Biochemist: This site on large ribosomal subunit protein bL21, from Acidobacteriota, mixes greasy side chains, charges and strand backbone that needs hydrogen-bond partners. How can a nanobody satisfy them all?

The target is: MTDYAIVQHGGKQYRVSPGDELNVERTERDLKAGDPLTFDHVMLISQGDDLRVGMPVVEGALVKTQVVNAHRGEKIIVFKKKRRKGYKRTQGHRQDYYRVRVESIEA

The starting nanobody, numbered sequentially along its chain, is: EVQLVESGGGLVQPGGSLTLSCAASGFSISNATHAWYRQAPGKKRELVAGIHISLKTQYADSVKGRFTISRDNAKNSVYLQMNSLRAEDTAVYYCAAFDLSGPGNLASLYWGQGTLVTVSS

Structural biologist: Comparing mutations offers clues. Every structure and outcome here is computed, and none is measured.

Biochemist: The first round is Q58->D in the binder's CDR2. The glutamine rests against target L51 and hydrogen-bonds to its backbone. Does the mutation disrupt association?

Structural biologist: No, predicted association improves, making this the running best. D58 touches target L51 and R52 and bonds to the V53 backbone. Binder K56 gains contacts with target S46, G48 and L51, while binder Y37 leaves target V53. Negative charge near R52 may help.

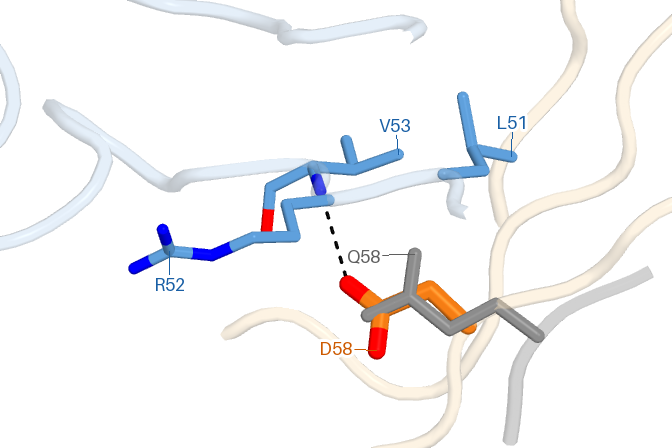
Q58->D, old side chain gray and new orange, with target L51, R52 and V53 in blue. Dashes in these pictures mark polar contacts in a single prediction; only those that persist from model to model count as bonds in the text.

Biochemist: In CDR3, A107 touches target Q13 and pairs with it backbone to backbone. Does A107->Q enhance affinity over the running best?

Structural biologist: No, predicted affinity falls sharply. No reliable complex emerges, so I can only suspect that glutamine is too long or polar.

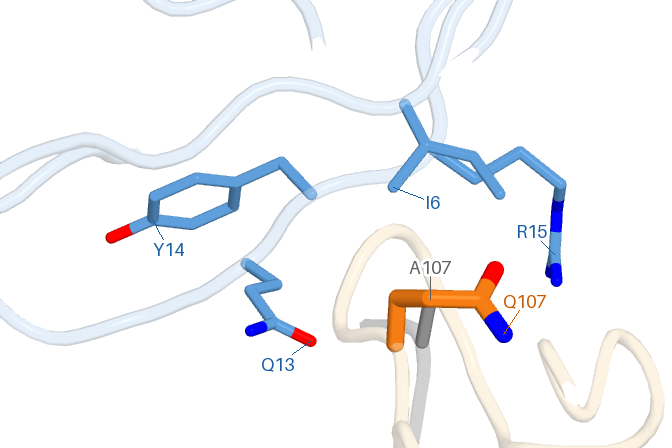
A107->Q beside target I6, Q13, Y14 and R15.

Biochemist: Neighboring L106 lies against target K12 and Y14. How does L106->P compare with the running best?

Structural biologist: It probably underperforms badly, and its placement is uncertain. Proline may distort the backbone between binder N105 and A107, which both pair with the target strand.

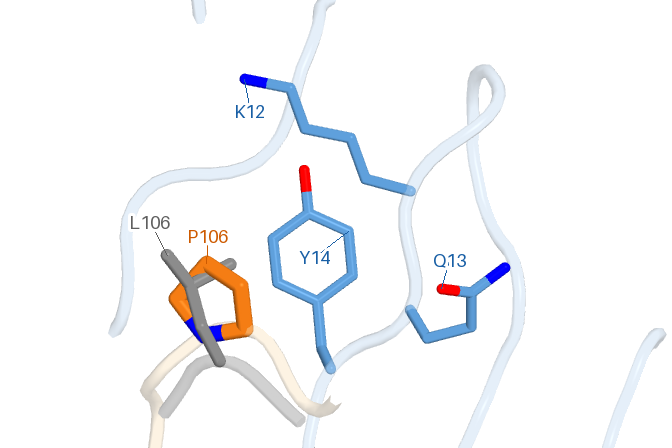
L106->P beside target K12, Q13 and Y14.

Biochemist: Back to A107, paired with target Q13. How would the binder fare with A107->V?

Structural biologist: Likely far better, and this becomes the running best. Valine keeps the backbone pairing and adds target I6, Y14 and R15, although binder F98 loses target V53 and binder L100 loses target I6. Its compact branch probably fills space that alanine leaves empty.

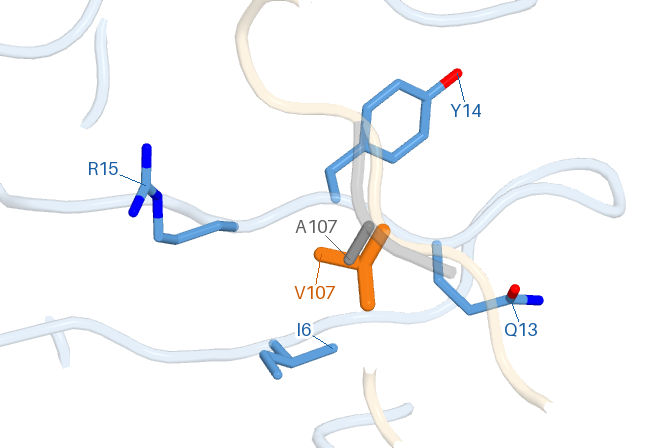
A107->V among target I6, Q13, Y14 and R15.

Biochemist: D58 now touches target L51 and bonds to the V53 backbone. Is reverting it, D58->Q, beneficial?

Structural biologist: No, it is predicted to be detrimental, so D58 stays. Glutamine keeps the bond and trades L51 for target R52, while binder K56 loses target D50. This again suggests that the charge matters.

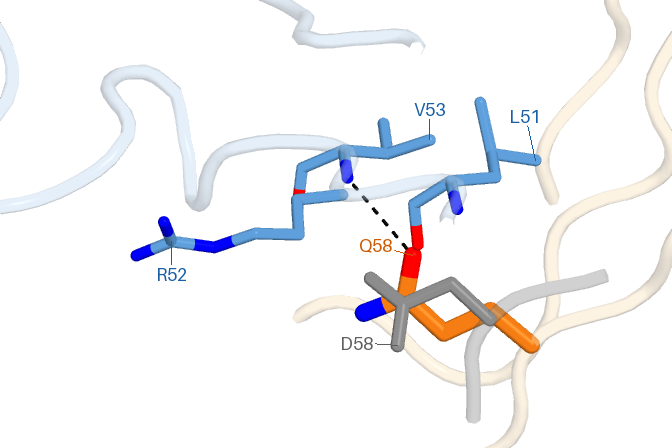
D58->Q beside target L51, R52 and V53.

Biochemist: K56 in CDR2 hydrogen-bonds to target S46 and the G48 and D50 backbones, and lies along D49, D50 and L51. True or false: K56->N would favor binding.

Structural biologist: False; it is expected to weaken binding. Asparagine engages only target D49, including its backbone. It probably lacks the reach and charge for this acidic turn.

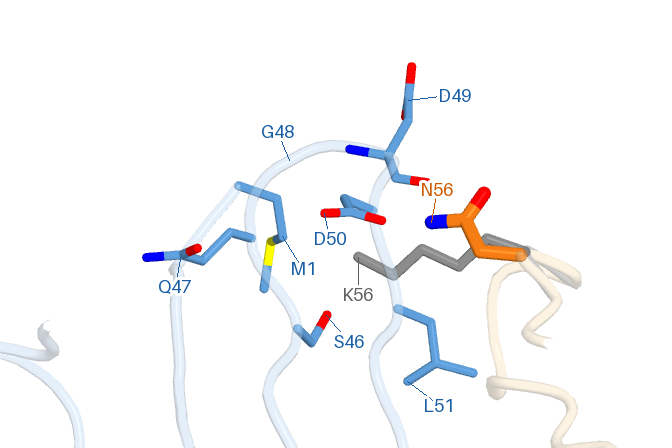
K56->N beside target S46 through L51.

Biochemist: V107 nestles among target I6, Q13, Y14 and R15. Does V107->I disrupt association?

Structural biologist: Yes, severely, in the prediction. The backbone pairing survives, but Y14 contact goes, and binder L100 leaves target R15. Even an extra carbon may overfill the space.

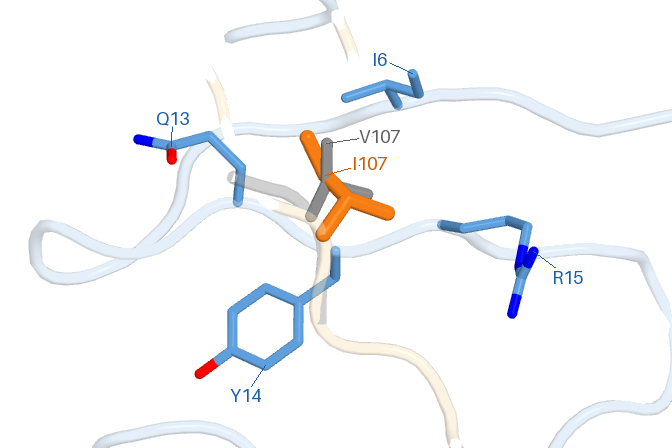
V107->I among target I6, Q13, Y14 and R15.

Biochemist: S54 in CDR2 only grazes target M1. Does S54->L enhance affinity?

Structural biologist: No, modelled affinity is greatly diminished. Leucine still just brushes M1, while binder K56 loses its target D50 bond and L51 contact, and binder L100 loses target R15. The effect may be indirect; local contacts don't explain it.

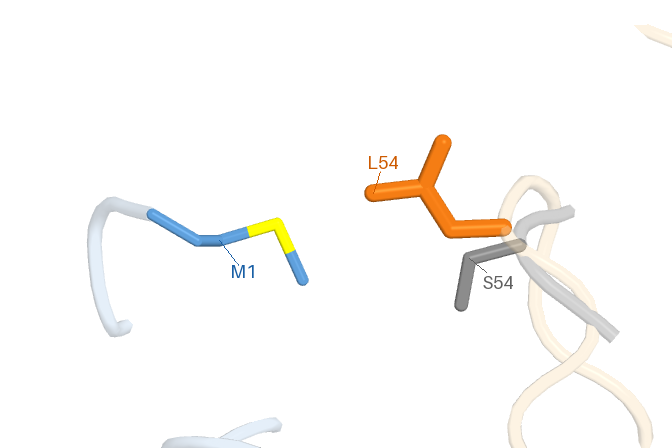
S54->L near target M1.

Biochemist: The binder's G50, also in CDR2, makes only glancing contact with target L51 and V53. How do you rate G50->R?

Structural biologist: It probably falls far below the running best. No dependable binding arrangement is found, perhaps because arginine has no room there.

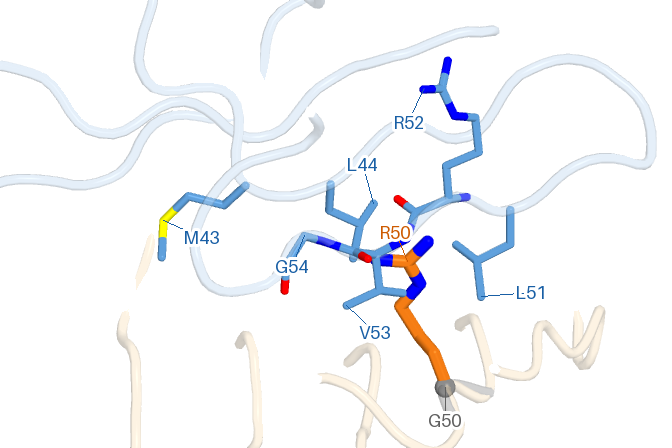
G50->R laid onto the earlier design's pose, with target M43, L44 and L51 through G54.

Biochemist: With K56 spanning the target turn from S46 to L51, how would K56->V fare?

Structural biologist: Likely worse. Valine still touches target D49, D50 and L51 but makes no hydrogen bonds, suggesting that packing alone cannot replace lysine's charged tip.

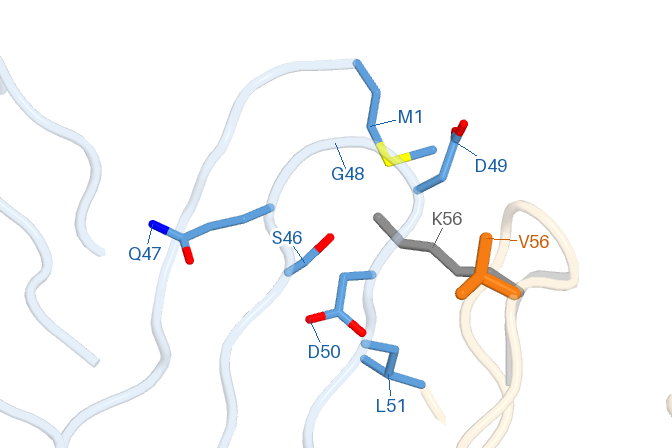
K56->V beside target S46 through L51.

Biochemist: H52 in CDR2 hydrogen-bonds to target Y4 and leans on L51. Is H52->T beneficial?

Structural biologist: No, it is computed to be detrimental. Threonine keeps L51 but loses Y4, which bonds to binder T33 instead. Binder K56 also lets go of target D50 and L51, so histidine may help organize its neighbors.

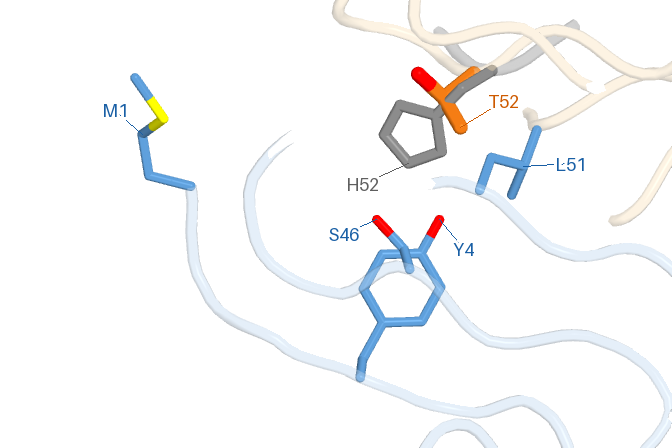
H52->T with target Y4, S46 and L51.

Biochemist: K56 still bonds to target S46, G48 and D50 in the running best. True or false: K56->T would favor binding.

Structural biologist: False; predicted binding suffers greatly. Only contact with target D50 remains. Lost reach and charge probably hurt again, here with less packing than valine retains.

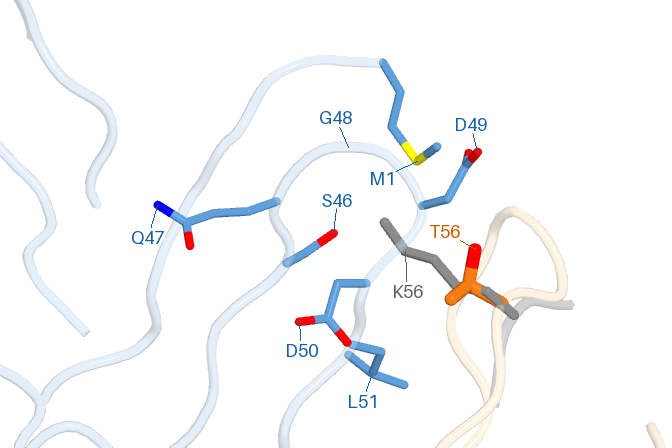
K56->T beside target S46 through L51.

Biochemist: L109 in CDR3 now just skims target Q13 and M43. Does L109->T disrupt association?

Structural biologist: Yes, strong disruption is predicted, even though threonine hydrogen-bonds to Q13 and binder L100 regains target I6. The contacts don't explain this, though leucine may support the loop's shape.

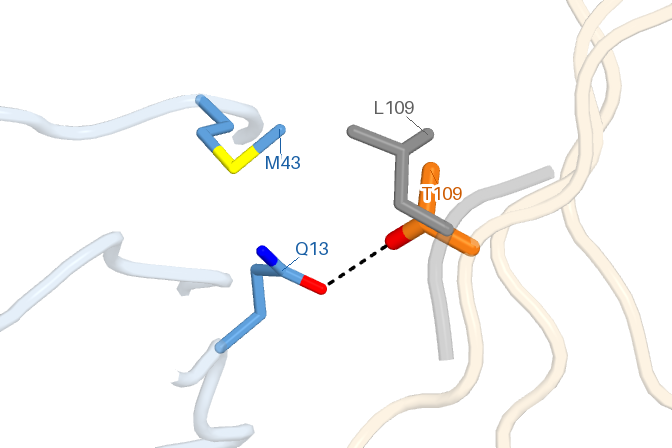
L109->T near target Q13 and M43.

Biochemist: T33 in CDR1 sits against target L44. Does T33->V enhance affinity?

Structural biologist: Yes, predicted affinity rises, and this becomes the running best. The contacts are unchanged, but swapping a hydroxyl for a methyl plausibly suits the greasy leucine.

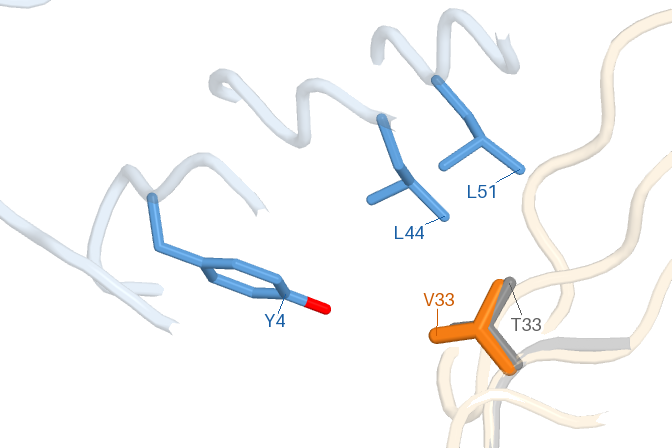
T33->V with target Y4, L44 and L51.

Biochemist: F98 in CDR3 covers target I6, M43 and L44. How does F98->L compare?

Structural biologist: It probably matches the running best, which keeps F98. Leucine touches only I6, but binder L109 settles against target M43, possibly compensating.

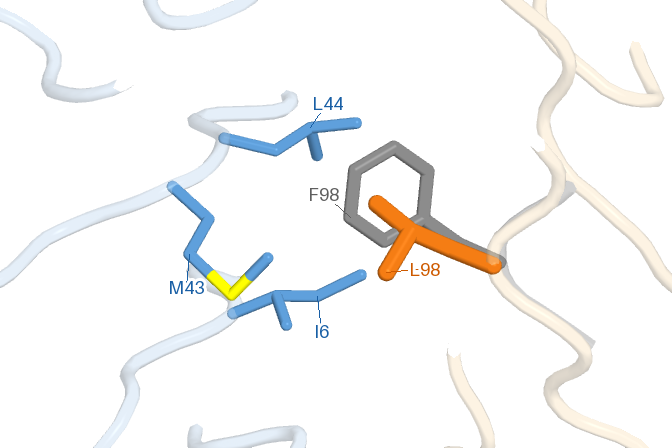
F98->L with target I6, M43 and L44.

Biochemist: Given V107's contacts with target I6, Q13, Y14 and R15, how would V107->M fare?

Structural biologist: Likely far worse. Methionine keeps the backbone pairing but loses R15, although binder L100 bonds to that arginine and binder F98 regains target V53. Like glutamine and isoleucine, it may be too large.

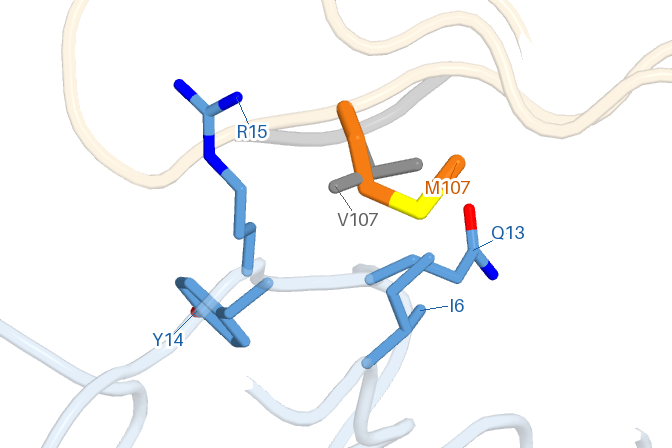
V107->M among target I6, Q13, Y14 and R15.

Biochemist: Which design ranks highest overall?

Structural biologist: The one carrying T33->V, Q58->D and A107->V. Its interface is confidently modelled, and it is predicted to bind far better than the start.

Its sequence is: EVQLVESGGGLVQPGGSLTLSCAASGFSISNAVHAWYRQAPGKKRELVAGIHISLKTDYADSVKGRFTISRDNAKNSVYLQMNSLRAEDTAVYYCAAFDLSGPGNLVSLYWGQGTLVTVSS

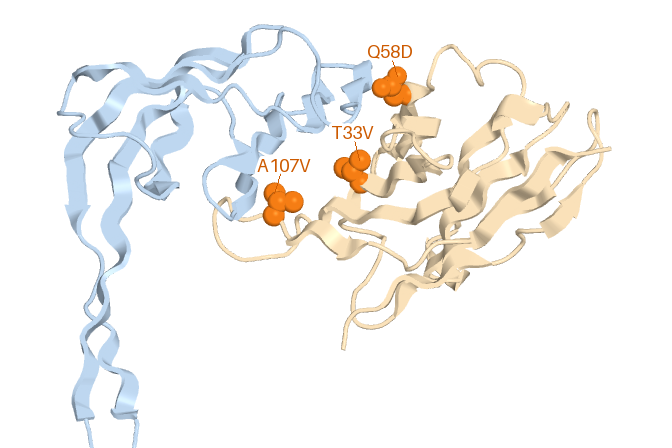
The final complex, target pale blue and binder pale orange, with side chains that differ from the start as orange spheres.

Biochemist: So what does this target want from a binder?

Structural biologist: The predictions favor a CDR3 that pairs with the target's Q13 and R15 backbones, with compact valine at binder position 107 and leucines at 106 and 109. In CDR2, they favor long, positive K56 for the acidic turn, H52 for target Y4, and negative D58 near target R52. Nonpolar V33 in the binder suits target L44, while position 98 accepts phenylalanine or leucine. They disfavor residues larger than valine at 107, proline at 106, the shorter replacements tried at 56, threonine at 52 or 109, and bulky arginine at 50 or leucine at 54.